The target is a NUDIX hydrolase from Erysipelothrix.

Target sequence: MAKSLTIPKKSNERKIKDGIVVDTYEADFETQAGTMTAQLLRHDGAVCIAATHNNQDFYIVDQFRFGIEEIMTEFPAGKIDEGETPLEAAHRELAEEIGYAAQTIVPLGKVYSSPAYIDEVIYLYYATDLSFVGQNLDEHEELNIYTLTVDEINDQIMNGSIDDSKSLAMAYRLENYLKNI

Starting binder sequence: SEEREREIMETLKLFDKIVKERMKKSKKPHKLYRVGILVKVILPFKLKEYPKLRMSEDDLKEMVRRTNDMIQKGKTTTQIAKEMEEFLDRKAN

Computed backbone of the complex, before any changes:
């Protein structure tokens, strides 16, 4: 019979550094091959929002991403603040980035951004019944904000113009959600 | 109506102004700004739920003052949002 995988026991977790965005840790794991030390990044999590007036056009942003030093095309997203639920963060980030409040927000699931190293969870939401409330962008945040149809999003994913992983996951979950409503 | 929609937008703009003014003397201005956005999201839904509800400048100042006070007391965003929803419900009734 094939062996089932076991979850290694963790021990001796120690914080290495408080970061601006992520905290860094090391910990020891008891594997079948012995103890190994892993580097772990801790993140408060994020939300990603597919927002629409009409179920055909969805809000998209162009945004500079420090990690790759490029402008990326993405669904609106942002970090969950301390003391905030993912749903509260979704409402706040939508209003902050695109200036709309959504009366309907539906969870579309979650994804892990890079689980080999970081525990970041990205919660995906569909949002509609939008009312304009005005933007509240951070002073250092610059965004191009526009809409794309589902077909345009899919075309850009297929040609590589959209290569942000959470946005690919959103596009997949969104298209399946729209077929069932 | 278009008139109600314009009134709601004026209320939201005034709310933003009041938050920015309160931030000048808040001990946690960044938190007030961020939580303030969520509290602002509540307003249009309550104003639509209660079509006769009108929010004066003093009403909005009280909302922002209470939001700031709750932040200083270590209340969570969830607790603050619930309190502000209840405030608006009481104001409407």
């Amino acid at each position: 019979m094939a062996k089932s995988l076991t979850i290694p026991k963790k021990s001796n977790e120690r914080k290495i550094k408080d970061g601006i965005v992520v905290d860094t840790y090391e910990a020891d794991f008891e594997t079948q091959a012995g103890t190994m030390t892993a580097q772990l990044l801790r993140h408060d999590g994020a939300v990603c929002i597919a927002a629409t007036h009409n179920n055909q056009d969805f809000y998209i942003v162009d945004q500079f991403r420090f990690g790759i030093e490029e402008i990326m095309t993405e669904f609106p997203a942002g970090k969950i603040d301390e003391g905030e639920t993912p749903l509260e963060a979704a409402h706040r980030e939508l209003a902050e980035e695109i200036g709309y409040a959504a009366q309907t927000i539906v969870p579309l699931g979650k994804v892990y951004s890079s689980p080999a190293y970081i525990d970041e969870v990205i919660y995906l939401y569909y949002a509609t019944d939008l009312s304009f409330v005005g933007q509240n962008l951070d002073e250092h945040e610059e965004l191009n904000i526009y809409t794309l149809t589902v077909d345009e999003i899919n075309d850009q994913i297929m040609n590589g113009s959209i290569d942000d992983s959470k946005s690919l996951a959103m596009a997949y979950r969104l298209e399946n959600y729209l077929k069932n409503i | 109506s278009e008139e109600r929609e314009r009134e709601i937008m004026e209320t939201l703009k005034l709310f933003d102004k009041i938050v920015k003014e309160r931030m000048k003397k808040s001990k946690k201005p960044h938190k007030l700004y961020r939580v303030g956005i969520l509290v602002k999201v509540i307003l249009p839904f309550k104003l639509k739920e209660y079509p006769k509800l009108r929010m004066s400048e003093d009403d909005l100042k009280e909302m922002v003052r209470r939001t700031n006070d709750m932040i200083q007391k270590g209340k969570t965003t969830t607790q603050i949002a619930k309190e502000m929803e209840e405030f608006l419900d009481r104001k409407a009734n």

Every structure here is a prediction, and every binding outcome is inferred from those predictions, with nothing measured.

## Step 1: Positions 33 and 45

We begin with K13→Q + Y33→R + F45→L + Q72→M in the binder, and the predicted effect is negative. On helix 2, R33 forms a salt bridge with the target's E96, which tyrosine cannot do. Farther along, F45 lies across the target's A101, A102 and Q103, whereas leucine reaches only Q103. That lost coverage may outweigh the new charge pair. Positions 13 and 72 are off the interface.

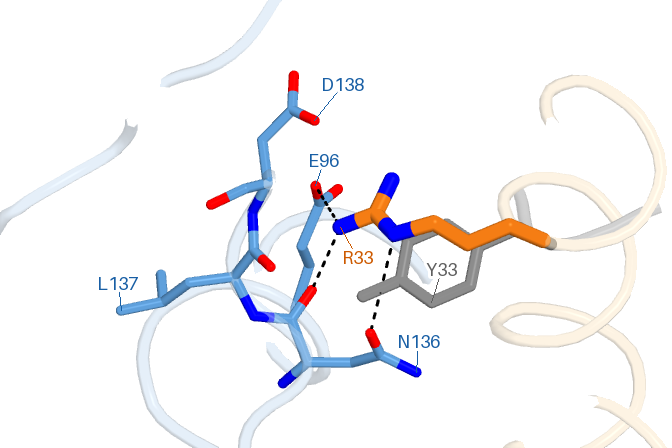
Y33→R near the target's E96, N136, L137 and D138, with the old side chain gray, the new one orange and target residues blue. In every panel, a dashed line is a polar contact in that particular model; the description keeps to bonds found in a majority of the models.

## Step 2: Aromatic rings

With L12→F + R34→Y + I37→L + P44→Y, computed binding goes down. The binder's R34 pairs with the target's acidic D81, E93 and E96, and neutral tyrosine gives up those salt bridges, a likely cost. L37 also loses the target's N136. Y44 gains contact with the target's A101 and S131, but the set still falls short.

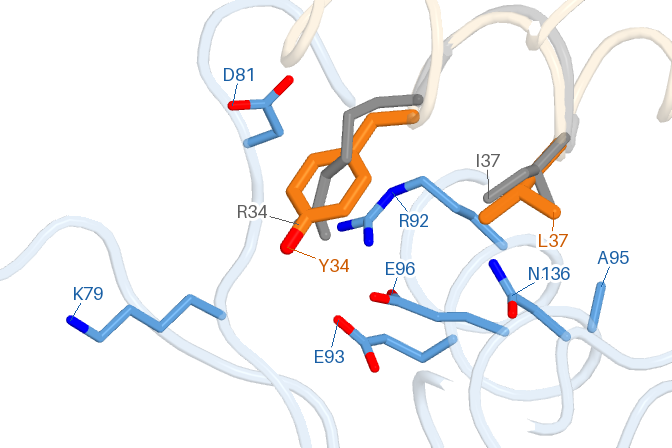
R34→Y and I37→L with target residues including D81, R92, E93 and E96.

## Step 3: Along helix 2

K31→T + R34→K + V41→I + F45→K is predicted to be very harmful. No reliable bound arrangement emerges, so we have no new contacts to read. Each original residue touches the target, including K31, which hydrogen-bonds to the backbone of the target's E82. Disturbing them together may be too much.

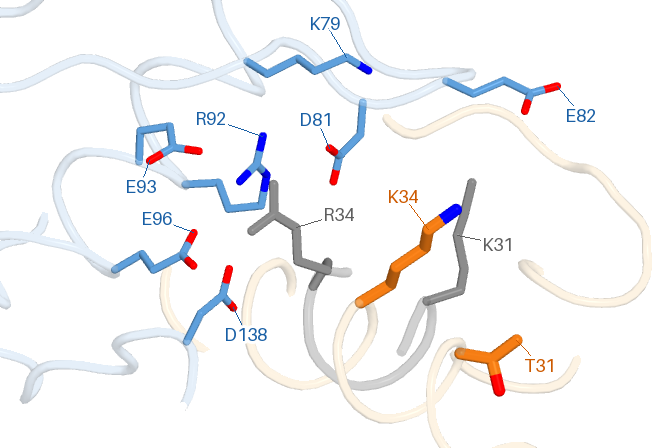
R34→K and K31→T overlaid on the baseline pose, near the target's D81, E82, E93 and E96.

## Step 4: Neighboring positive charges

Predicted affinity is lower for H30→F + Y33→R + R34→K. This time R33 pairs with the target's E139. K34 keeps the salt bridge to the target's D81 but loses E93 and E96, perhaps because lysine's compact tip spans fewer partners than arginine's broad one. The binder's I37 and K40 also lose hold of the target's N136.

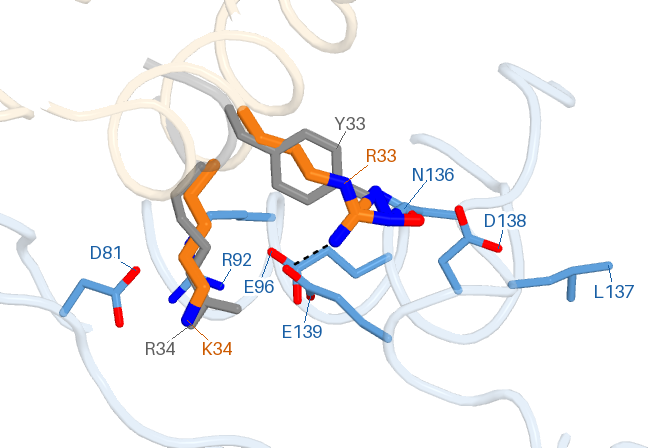
R34→K and Y33→R with target residues including D81, E96 and E139.

## Step 5: Polar side chains

M9→Q + H30→R + Y33→K + K48→Q is expected to hurt. On helix 1, Q9 trades nonpolar contact with the target's F132 for a hydrogen bond to its backbone. K33 pairs with the target's D138 but leaves N136, and Q48 loses the hydrogen bond to the target's S131. We cannot tell which loss matters most.

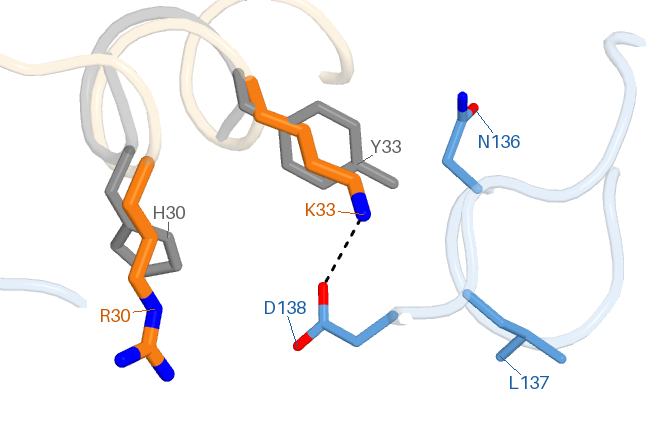
Y33→K and H30→R beside the target's N136, L137 and D138.

## Step 6: Lysine at 34

M23→R + R34→K + R66→Q + L88→I is predicted to be harmless, with no clear gain, so the baseline stays. Only position 34 touches the target. Here lysine bridges to the target's E96 and D138, suggesting that it can stand in for arginine when it finds enough acidic partners.

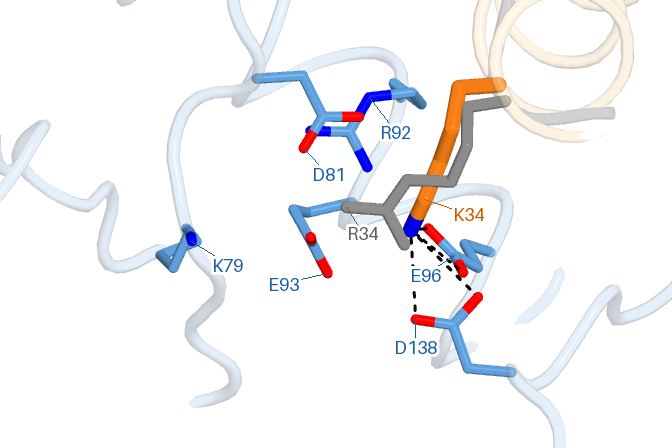
R34→K among the target's D81, R92, E93, E96 and D138.

## Step 7: Late in helix 2

For V39→I + P44→F + F45→M, computed binding goes up sharply. P44 touches only the target's V133, while phenylalanine spreads over A101, S131 and V133. Its ring plausibly buries more of this strand-and-loop surface, and removing proline may steady the helix. M45 keeps only the target's Q103, and I39 is off the interface. We cannot divide the credit, and all three replacements enter the baseline.

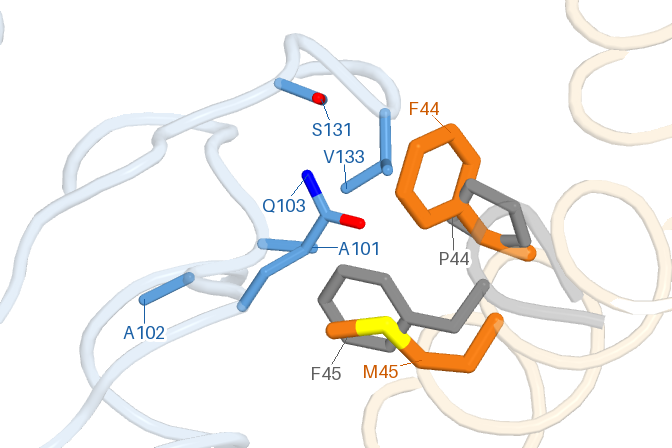
F45→M and P44→F against the target's A101, A102, Q103, S131 and V133.

## Step 8: Across three helices

The predicted effect of L12→K + Y33→H + K48→R + T77→E is strongly negative, and the complex can no longer be modelled with confidence. Chemistry offers possible reasons: K12 puts a charge where leucine meets the target's nonpolar V133, and E77 puts an acid where threonine meets the target's acidic E84.

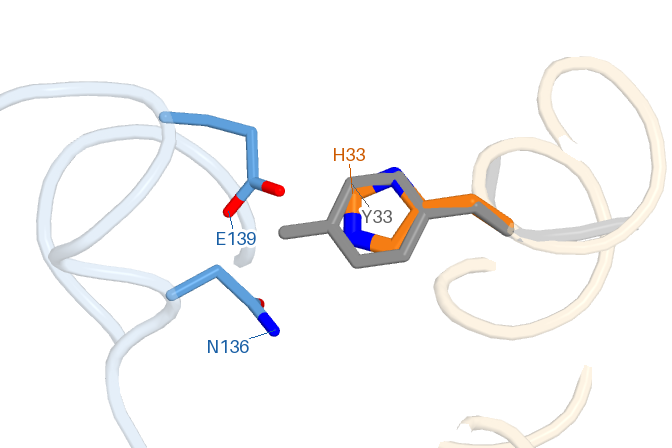
Y33→H overlaid on the baseline pose, near the target's N136 and E139.

## Step 9: Both ends of helix 2

H30→F + Y33→R + M45→F + R66→M is predicted to be helpful. R33 forms a salt bridge with the target's E96, hydrogen-bonds to the N136 backbone and rests against D138. F45 recovers the target's A101 and A102. Positions 30 and 66 make no lasting contact.

Y33→R also appears in steps 1 and 4, but now it has both R34 and F45 beside it, so its value may depend on that company. The whole set joins the baseline.

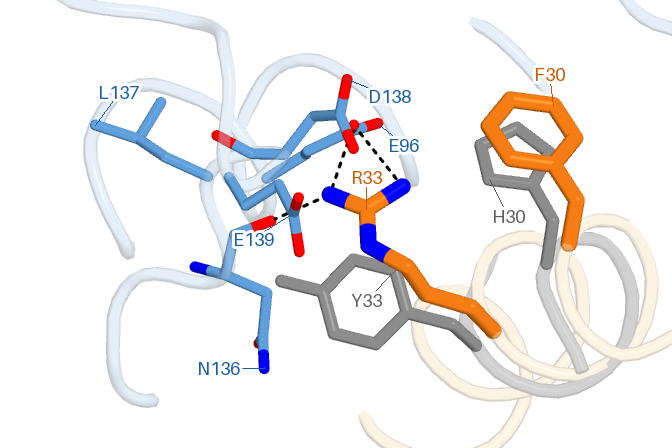
Y33→R and H30→F with target residues including E96, N136 and D138.

## Step 10: The periphery

E2→L + M9→Q + F30→N + E86→K leaves predicted affinity about the same, and we keep the baseline. Q9 again exchanges nonpolar contact for a hydrogen bond to the backbone of the target's F132, while N30 only grazes the target's D138. These edge positions seem tolerant.

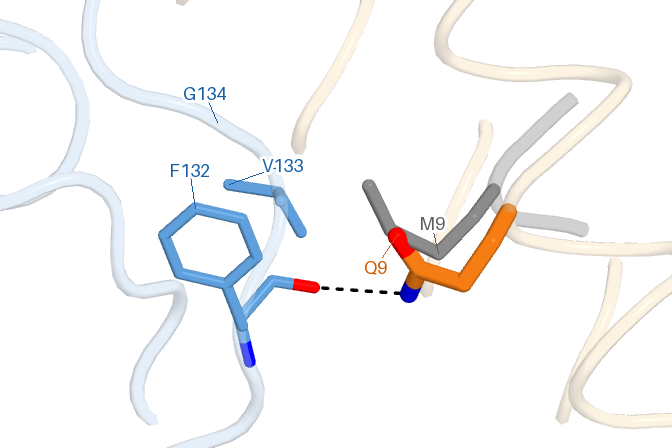
M9→Q beside the target's F132, V133 and G134.

## Step 11: Smaller and more polar

With F44→A + F45→Q + K48→Q + E49→K, predicted affinity is lower. A44 scarcely reaches the target's A101 and V133. Q45 and Q48 hydrogen-bond to the target's A102 backbone and S131, respectively, but these bonds apparently cannot replace the surface buried by the rings.

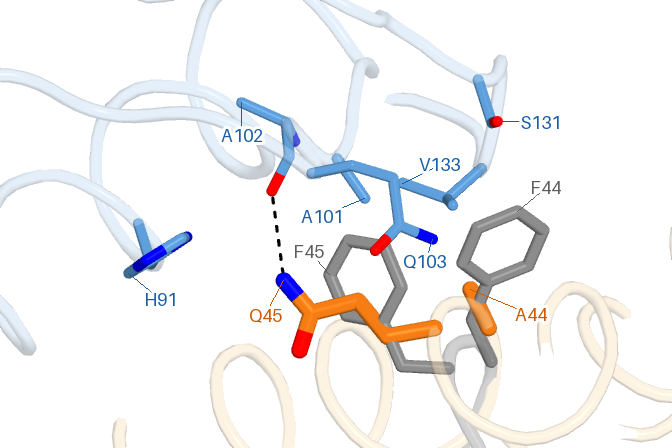
F45→Q and F44→A near the target's A101, A102, Q103, S131 and V133.

## Step 12: Position 44 and helix 4

F44→N + T77→H + T78→Y is predicted to be harmful. N44 hydrogen-bonds to the target's S131 but leaves A101. On helix 4, H77 adds hydrogen bonds to the target's D81 and E82, while Y78 loses the backbone bond to G83. The binder's K31 also lets go of the target's E82. Again, new polar contacts seem not to cover the losses.

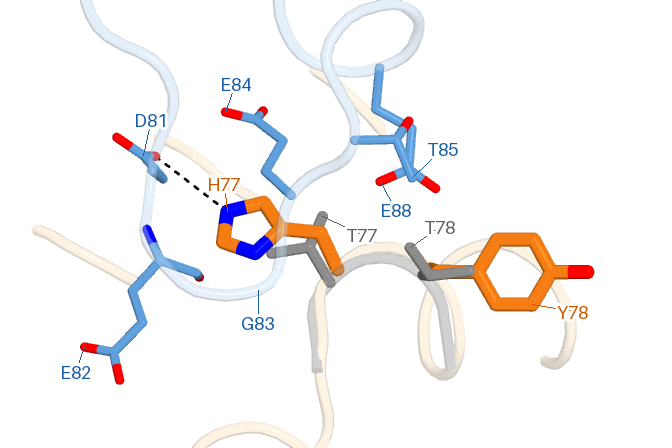
T77→H and T78→Y along the target's D81 to T85 loop and E88.

## Step 13: Separate contact points

Computed binding goes down steeply with L12→E + F45→L + T76→I. The binder shifts, and none of these positions stays in touch with the target. Its M9 and K31 lose their partners too. Glutamate suits the target's nonpolar V133 poorly, and leucine at 45 already covered less in step 1, so both may contribute.

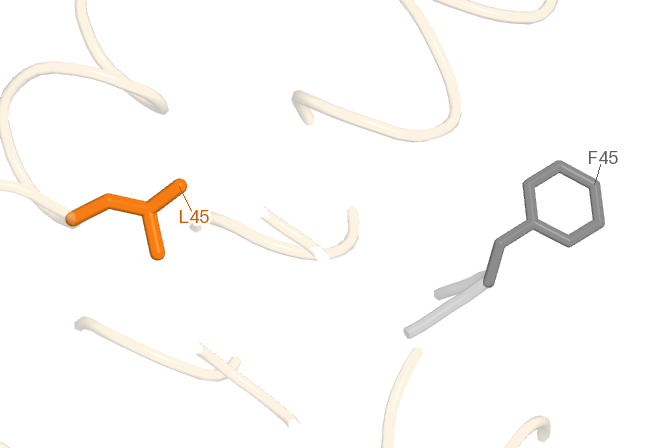
F45→L with the baseline binder overlaid on the new pose, where no target residue is close enough to draw.

## Step 14: Larger rings

L38→F + F44→W + F45→W + T77→A is expected to hurt. F38 adds contact with the target's H91 and W44 with Q103, but W45 loses A101 and A102. A77 preserves threonine's contacts, although neighboring T78 loses its backbone bond to the target's G83. Adjacent tryptophans may be too bulky to lie well on this surface.

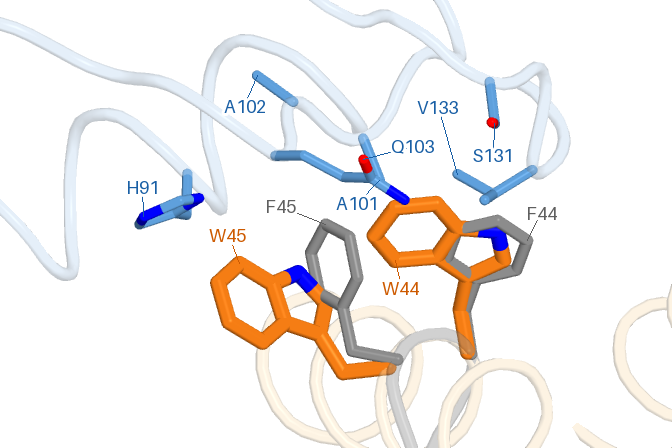
F44→W and F45→W with target residues including A101, A102, Q103 and V133.

## Step 15: Positions 33, 45 and 78

For R33→H + F45→M + T78→V, the predicted effect is negative. H33 keeps the backbone bond to the target's N136 but loses the E96 salt bridge. M45 again reaches only the target's Q103. Valine resembles threonine in shape but lacks its hydroxyl, so position 78 loses its hydrogen bond to the target's E88.

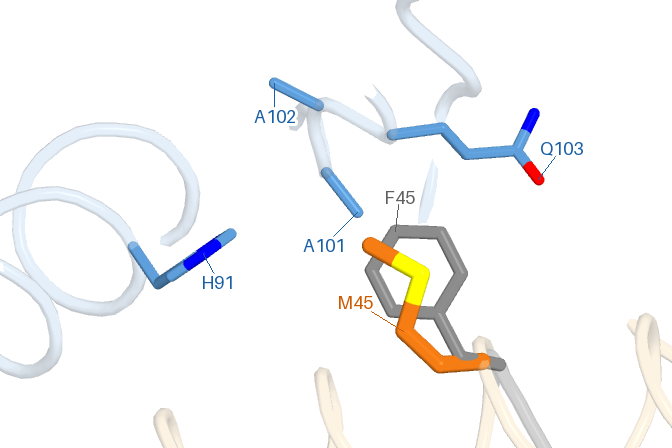
F45→M near the target's H91, A101, A102 and Q103.

## What the predictions favor

The best design comes from step 9. It carries H30→F + Y33→R + V39→I + P44→F + R66→M, with F45 restored, and its predicted affinity is much higher than the starting binder's.

Final binder sequence: SEEREREIMETLKLFDKIVKERMKKSKKPFKLRRVGILIKVILFFKLKEYPKLRMSEDDLKEMVRMTNDMIQKGKTTTQIAKEMEEFLDRKAN

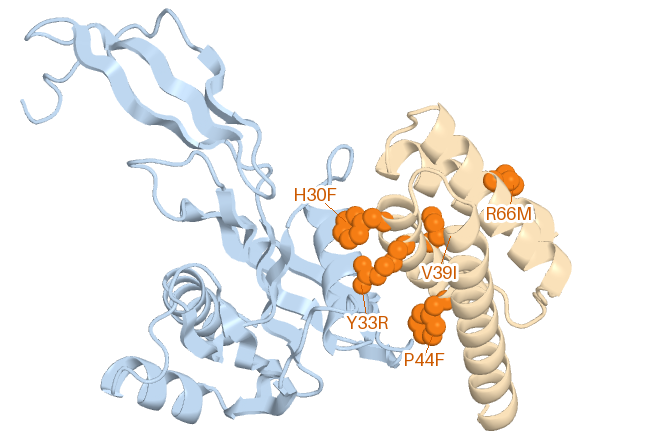
The final complex, with the target pale blue, the binder pale orange and side chains that differ from the start as orange spheres.

Helix 2 carries most of the interface. The predictions favor arginines at binder positions 33 and 34, facing the target's acidic D81, E93 and E96, though lysine at 34 is sometimes tolerated. They favor phenylalanines at 44 and 45, covering the target's A101 to Q103, S131 and V133. Between these patches, the binder's I37 supplies nonpolar contact, and K40 hydrogen-bonds to the target's V133, G134 and N136.

On the flanks, the favored design keeps nonpolar L12 against the target's V133, K31 reaching the target's E82 backbone, and small threonines at 77 and 78 beside the target's G83 and E88.

Since the replacements come in groups, the cautions are inferences. The predictions argue against a charge at binder position 12, a neutral residue at 34, small or polar residues at 44 and 45, and tryptophans at both.